Tuning a nanobody against an Hsp20 protein

The target is an Hsp20/alpha crystallin family protein from a Chloroflexota bacterium. The site studied here comprises stretches of beta strand, their neighbouring loops and a short helical segment.

Target sequence: MLLRSNRLFSFTQYVAWQPPTDVYETEDGLVVQVEIAGMRDGDLQVSLEDRLLVISGVRDDPAAERRAYHQMEIRSGEFRIELEIPIPVDARGIEAQYEDGFLRVILKRPVVVRVALSESE

Starting nanobody sequence: QVQLQESGGGLVQAGGSLRLSCAASGRTSSIAAMGWFRQAPGKEREFVATVQWSVNLTVYADFVKGRFTLSRDNAKNMVYLQMNSLKPEDTAVYYCGAAKSTEYISSPEGYDYWGQGTQVTVSS

The two are predicted to dock like this:
């Protein structure tokens, strides 16, 4: 997914890091799955307006007394993902779930209105 | 039993701002989503913005176009609607709703409880 990432200039940079994210289709629509362990109730924000999905939050680093790192790869602080949804979705069908350190945003395809006059299989 | 109380409505000039508040009381542990809807005279109640409680999933109606921001305070069972760049077309009674299910949270039929409404009037 070649995106208009917000890593553009702002560099940014480290101001808002980007968690690993998969975007995949299912029969019912689109799933955006984010690997973001350690979040508590209210720490995540997910918003959809038109086709712009924004996922953001702050992952705390709770340990206060560290002398030195010998390896430091776990990111903390403010994160932000902005995605333009590539297919039409029904905003009425959007739902989000957070379990086992994964945020899963589910976006369903629009419901096709069937004309009642057509009753054949 | 959930009771909802809106506040913050009023008269404002076009281009101005208002902040609506909605407080939930009663058996609030059953709330899965809270949202704002509006109804202009002669029209059906229409979706404005909603938040799914467990994940803070926020959905906005297309007409909002970045002008309104929904936020919440979990500790107080409060939602807020910050409305900026108001237009005369935004004139309506604004209702707060609460839902027990996360299904259809951007539709009025998905909501189980409603407040009394607060009037927003935007003058040209």

Every structure and binding effect described here is computed, not measured.

At the start, the binder's CDR2 runs alongside a target strand, with N56, T58 and framework Y60 making backbone hydrogen bonds to target V46 or L48. Binder V55, L57 and V59 rest against the target stretch from I94 to A96, while Q52 and S106 hydrogen-bond to the target backbone. Numbering is sequential along each chain rather than by an antibody scheme, and residues belong to the binder unless identified as the target's.

1. S54A/V59F leaves the nanobody a weaker predicted binder than the starting design, which remains the incumbent. S54 only grazes target D41, whereas V59 rests against target I94. The mutant cannot be placed reliably on the target. Phenylalanine may be too bulky at position 59, but its effect cannot be separated from that of losing the serine hydroxyl.

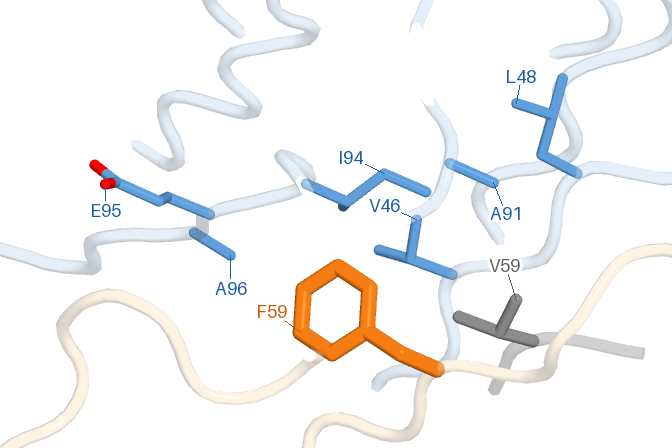
V59F is shown near target V46, L48 and I94, with the old side chain gray, the new one orange and target residues blue. In every panel, a dashed line is a polar contact in that particular model; only those that persist from model to model count as bonds in the text.

2. Here L57F/Y104F is examined. Predicted binding is greatly diminished by it. L57 fits against target V46, I94, E95 and A96, while Y104 just reaches target R92. No dependable complex emerges for the mutant. A rigid ring may fit poorly where leucine sits, although the lost tyrosine hydroxyl could also matter.

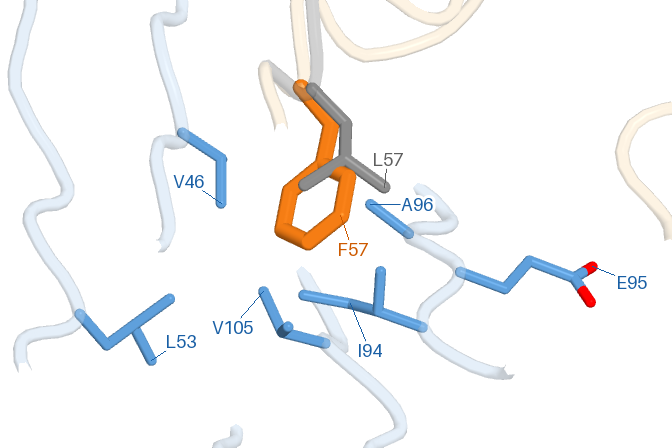
L57F is overlaid on the earlier design's pose, among target V46, I94, E95 and A96.

3. By the model's reckoning, the S29F/T58I mutant is about as good a binder as the incumbent, which is retained. Position 29, in CDR1, makes no lasting contact with either side chain. I58 gives up threonine's contact with target S47 but keeps the backbone hydrogen bonds to target V46 and L48. Such bonds need no side-chain hydroxyl, which may explain the tolerance.

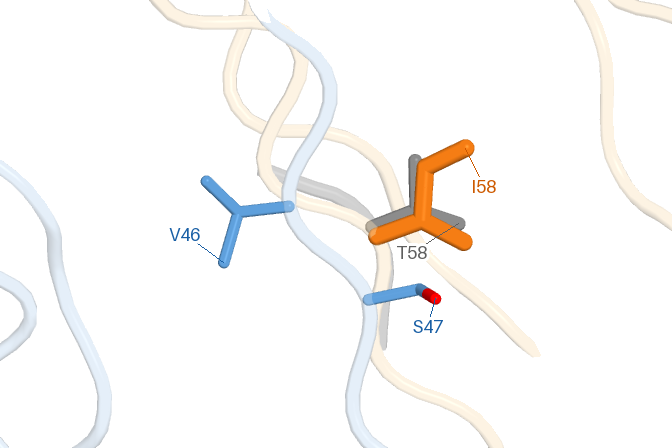
T58I is shown beside target V46 and S47.

4. What S54T/L57V produces is essentially unaltered predicted binding, and the starting design stays. Threonine at 54 brushes target D41 just as serine does. The shorter V57 still meets target V46 and A96 but no longer reaches target I94 or E95, suggesting that some of leucine's reach is dispensable.

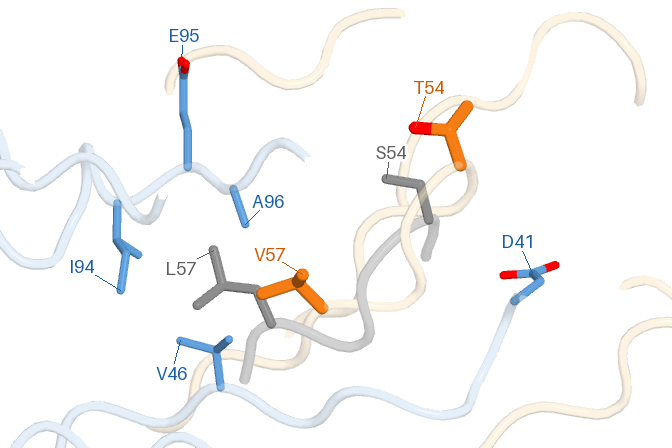
L57V and S54T are shown with target D41, V46, I94, E95 and A96.

5. If the binder is changed by T58I/E103K, it is expected to bind more strongly, and this mutant becomes the incumbent. The binder shifts on the target, and position 58 loses its backbone bonds, keeping only a glancing contact with target V46. Framework F47 now meets target R92, V55 meets target L44, and Q52 bonds to the backbone of target I94. Meanwhile L57 leaves target A96 and V59 leaves target I94. Unlike the original glutamate, K103 just reaches target E95. A positive charge plausibly suits that acidic neighbour, and T58I brings no gain in mutant 3, but E103K is not tested alone.

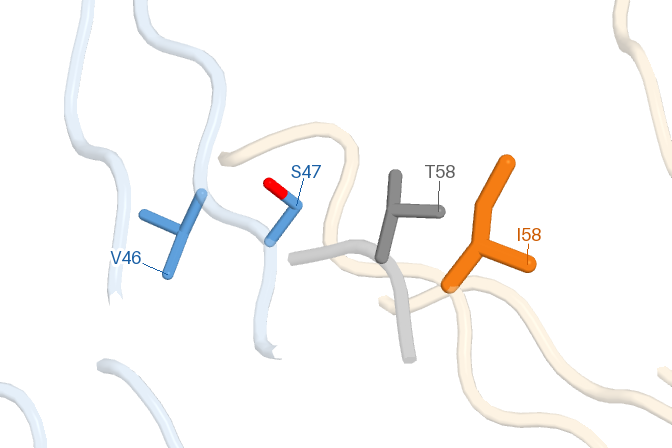
The T58I change is shown next to target V46 and S47.

6. Q52Y/I58L leaves the nanobody a much weaker binder in the prediction. The Q52 amide hydrogen-bonds to the backbone of target I94 and A96, whereas I58 is hardly engaged. The mutant has no trustworthy placement. Tyrosine is probably ill shaped to reproduce those bonds, though the change at 58 may contribute.

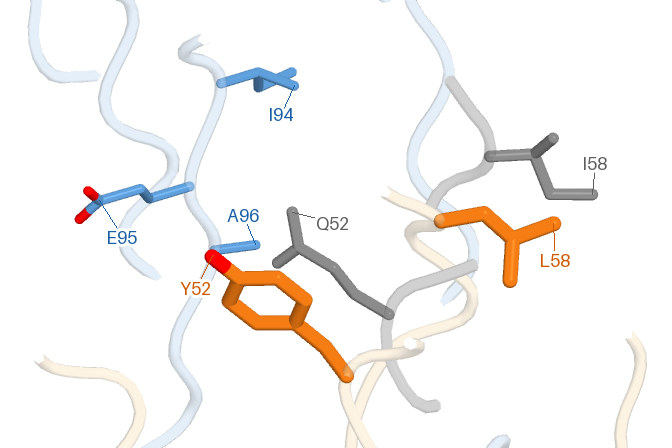
Q52Y and I58L are shown with target I94, E95 and A96.

7. Here S54F/Y104N is examined. Computed binding is greatly enhanced, and both changes are carried forward. S54 offers a backbone hydrogen bond to target G42; F54 instead lies against target M39, R40, D41, L44 and Y98. Framework R72 also regains a salt bridge with target D41 that the starting design has. Position 104 has no persistent contact before or after, so the likelier source of the gain is the ring covering a partly nonpolar patch too broad for serine, although the two changes are not separated.

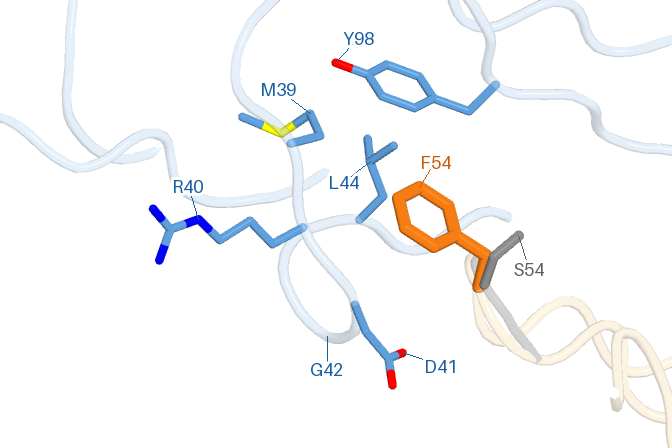
S54F is shown among target M39, R40, D41, G42, L44 and Y98.

8. By the model's reckoning, Q52F/L57F is a weaker binder than the incumbent. F57 extends leucine's contacts to target S47, L48 and A91. F52 lies along target I94, E95 and A96 but cannot make glutamine's hydrogen bonds. Elsewhere some contacts form, while the bonds from T102 to target E95 and from S106 to target R92 disappear. The added packing apparently does not repay the lost polar interactions.

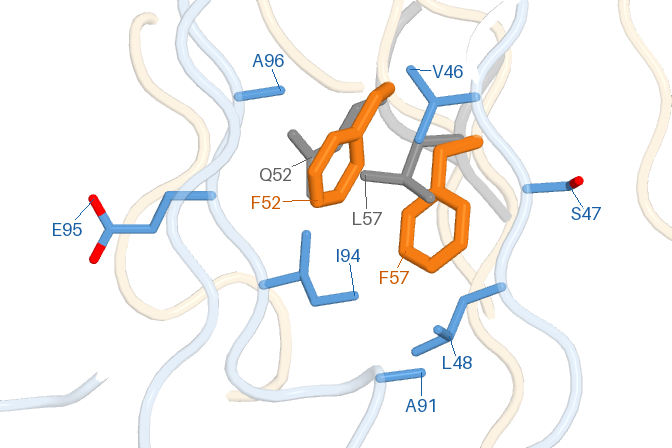
L57F and Q52F are shown with target V46, L48, A91, I94 and A96.

9. What V55F/I105S produces is tighter predicted binding, giving a new incumbent. F55 keeps valine's contacts with target L44, V46 and A96, including the backbone bond to target V46, and extends to target Q97, Y98 and L103. Its neighbour N56 gains hydrogen bonds and packing with target Q45. Position 105 has no steady contact in either form, so the gain probably reflects the ring filling more of the hydrophobic surface between the target's strands, though a contribution from I105S is not excluded.

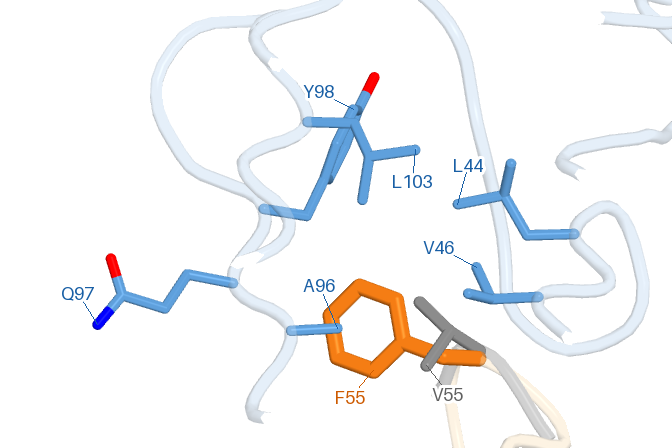
V55F is shown among target L44, V46, A96, Q97, Y98 and L103.

10. If the binder is changed by F54P/V59Q, it is expected to bind far less strongly. The changes remove the ring lying against target M39, L44 and Y98 and the valine that now rests on target R92. No credible complex is obtained. Lost nonpolar contact is a reasonable explanation, and proline may also distort CDR2 by restricting its backbone.

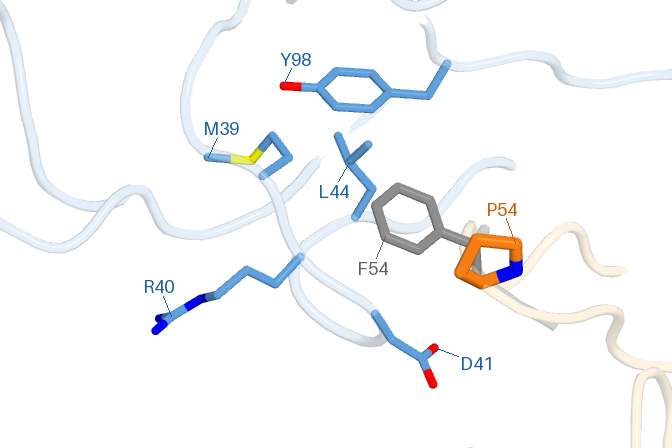
F54P is shown with target M39, R40, D41, L44 and Y98.

11. V59H/K103H leaves the nanobody a far weaker predicted binder. In the incumbent, V59 leans on target R92 and K103 lightly touches target E95; where the histidines would sit is uncertain. Histidine is larger and more polar than valine and, unlike lysine, mostly uncharged at neutral pH, so either change could be responsible.

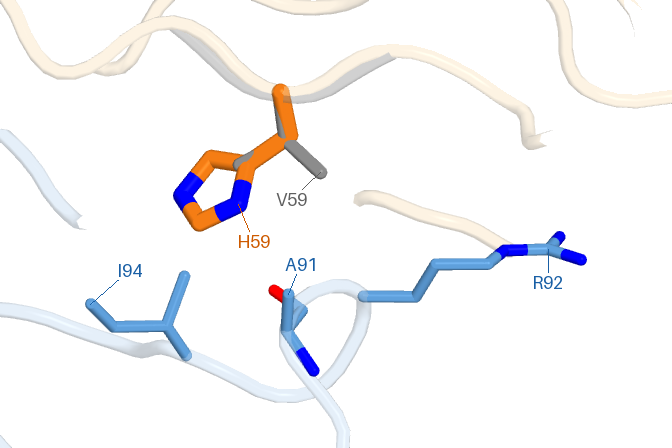
V59H is superimposed on the earlier design's pose, near target A91, R92 and I94.

12. Here F54D/K103E is examined. Modelled binding is sharply diminished by it. D54 gives up the ring's contacts and puts a negative charge close to target D41, while E103 loses the faint contact with target E95. The binder shifts, and despite some new contacts, Q52 loses its bond to target A96 and F55 its packing against target V46. Charge repulsion probably compounds the loss of hydrophobic contact.

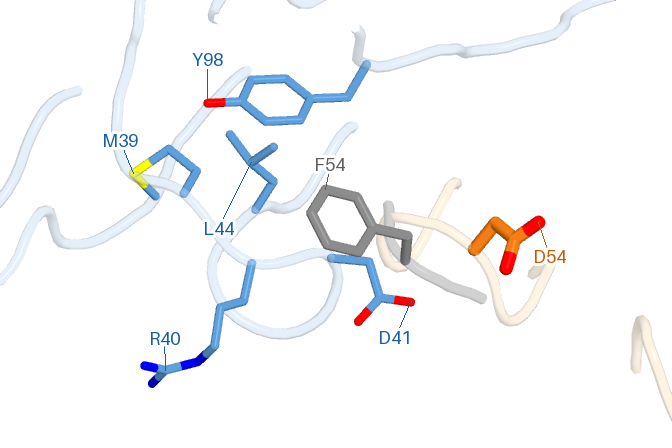
F54D is shown with target M39, R40, D41, L44 and Y98.

13. By the model's reckoning, W53H/V59S is a much weaker binder than the incumbent. W53 only skims target D41, and V59 contacts target R92. The mutant yields no reliable arrangement, and these modest contacts do not readily explain so large a drop. Tryptophan might support the shape of CDR2, or serine might be too small and polar to replace valine.

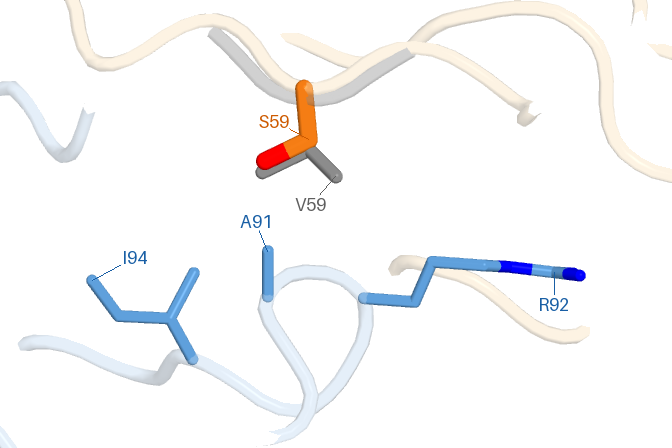
V59S is overlaid on the earlier design's pose, beside target A91, R92 and I94.

14. What W53K/F55H produces is far weaker computed binding. K53 grazes target D41 as tryptophan does. H55 keeps the backbone bond to target V46 and adds a bond to the backbone of target A96, but its packing shrinks to target L44 and A96. F54 also loses target M39, and N56 its bonds to target Q45. A smaller, polar ring seems a poor match for this surface even with an extra hydrogen bond, though W53K may share the blame.

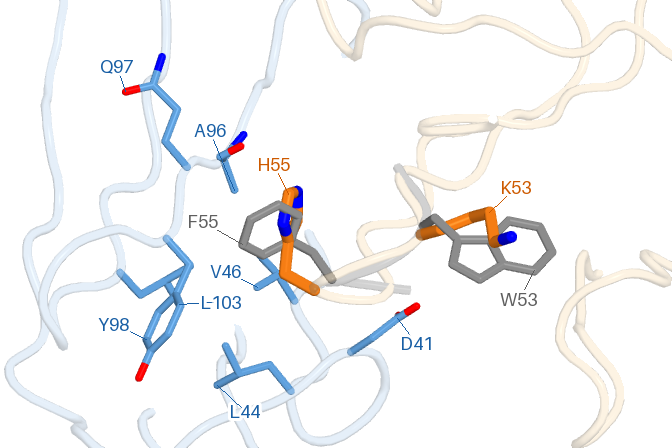
F55H and W53K are shown with target D41, L44, V46, A96, Y98 and L103.

15. If the binder is changed by L57I/S106R, it is predicted to bind much less strongly. L57 sits against target V46 and I94, while S106 touches target R92 and bonds to its backbone. The mutant's position is unresolved. Since valine, also beta-branched, is tolerated at 57 in mutant 4, suspicion falls more on placing a long, positive arginine beside target R92.

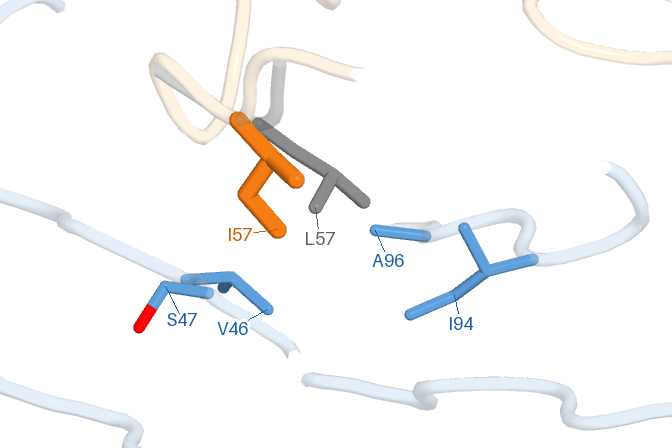
L57I is laid onto the earlier design's pose, near target V46, S47, I94 and A96.

16. W53N/F54K leaves the nanobody a much weaker binder in the model. Neither new residue holds a contact with the target, so the patch around target M39 and Y98 loses its partner at 54. The binder shifts, F55 parts from target V46 and L103, and framework D62 comes near the like charge of target D50. Lysine might have paired with target D41 but does not, suggesting that opposite charge is no substitute for the ring.

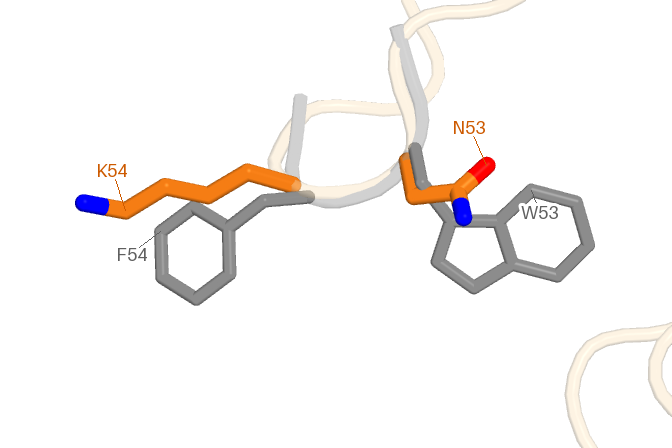
F54K and W53N are shown with the old binder laid onto the new pose, where no target residue is near enough to draw.

17. Here F55P/N56S is examined. Predicted binding is greatly diminished. P55 retains most of phenylalanine's neighbours but loses both packing and the backbone bond with target V46; proline has no amide hydrogen to donate. S56 trades the hydrogen bonds to target Q45 for backbone bonds to target L44 and V46. Q52 also loses its bond to target I94, and T102 its bonds to target E95 and A96, so the disturbance appears to spread across the site.

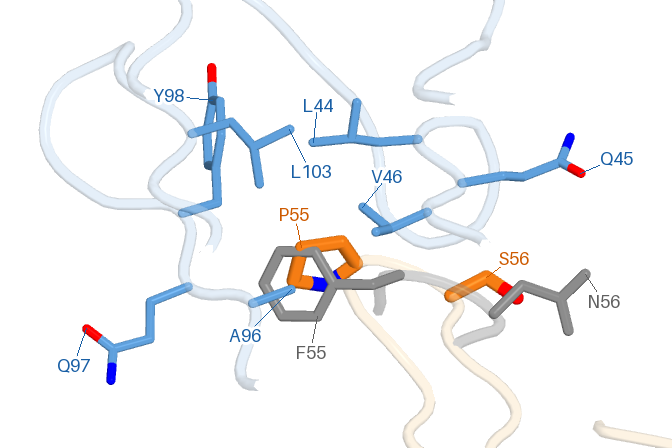
F55P and N56S are shown with target L44, Q45, V46, A96 and Y98.

18. By the model's reckoning, F54Y/F55L is a far weaker binder than the incumbent. The two phenylalanines share target L44 and Y98, and no convincing complex forms once they are replaced. Tyrosine's hydroxyl may find no room or partner, and leucine may cover less surface than a ring, but the pair does not show which matters more.

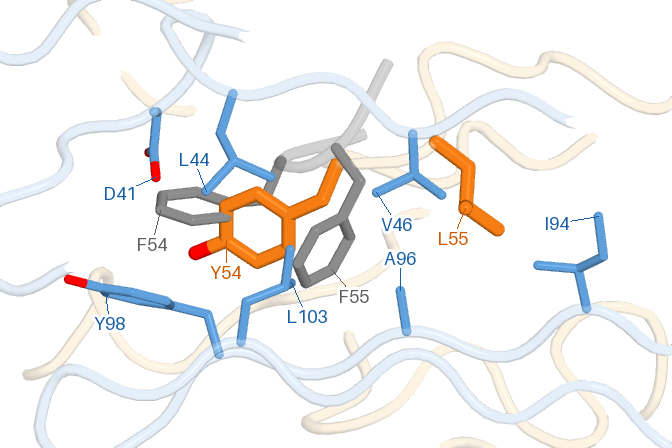
F55L and F54Y are shown with target D41, L44, V46, A96, Y98 and L103.

The best design overall is mutant 9, which carries S54F/V55F/T58I/E103K/Y104N/I105S. It is predicted to bind far more strongly than the starting nanobody, and its interface is modelled with confidence.

Final sequence: QVQLQESGGGLVQAGGSLRLSCAASGRTSSIAAMGWFRQAPGKEREFVATVQWFFNLIVYADFVKGRFTLSRDNAKNMVYLQMNSLKPEDTAVYYCGAAKSTKNSSSPEGYDYWGQGTQVTVSS

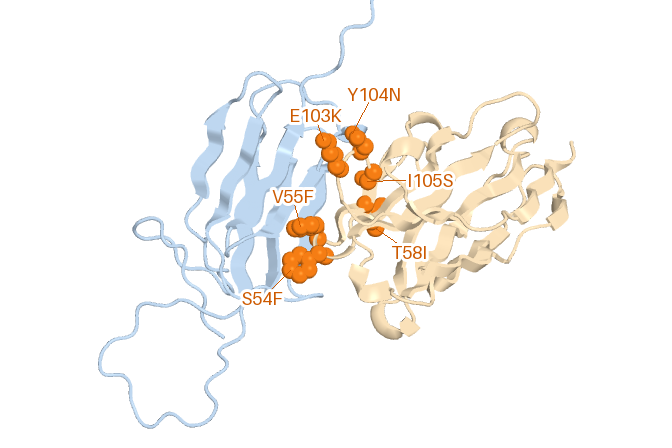
The whole final complex is shown with the target pale blue, the binder pale orange and the side chains that differ from the start as orange spheres.

The predictions favor an interface carried by CDR2, with phenylalanine at both 54 and 55. The first ring covers the target's M39 to D41 loop, the second reaches target V46, A96 and L103, and both meet target L44 and Y98. Around them, the favored residues are hydrogen-bonding ones: Q52 for the backbone of target I94 and A96, N56 for target Q45, T102 for target E95 and A96, and a small S106 for target R92. Modest aliphatic side chains suit 57 and 59, with framework F47 also resting on target R92. W53 and K103 seem worth keeping, though their direct contacts are slight.

Because the changes come in pairs, the cautions about single positions are inferences. The predictions disfavor charge at 54, proline at 54 or 55, histidine at 55, aromatic rings at 52 or 57, bulky or polar replacements at 59, and arginine at 106. Above all, they favor covering the target's nonpolar patch while preserving the hydrogen bonds to its backbone.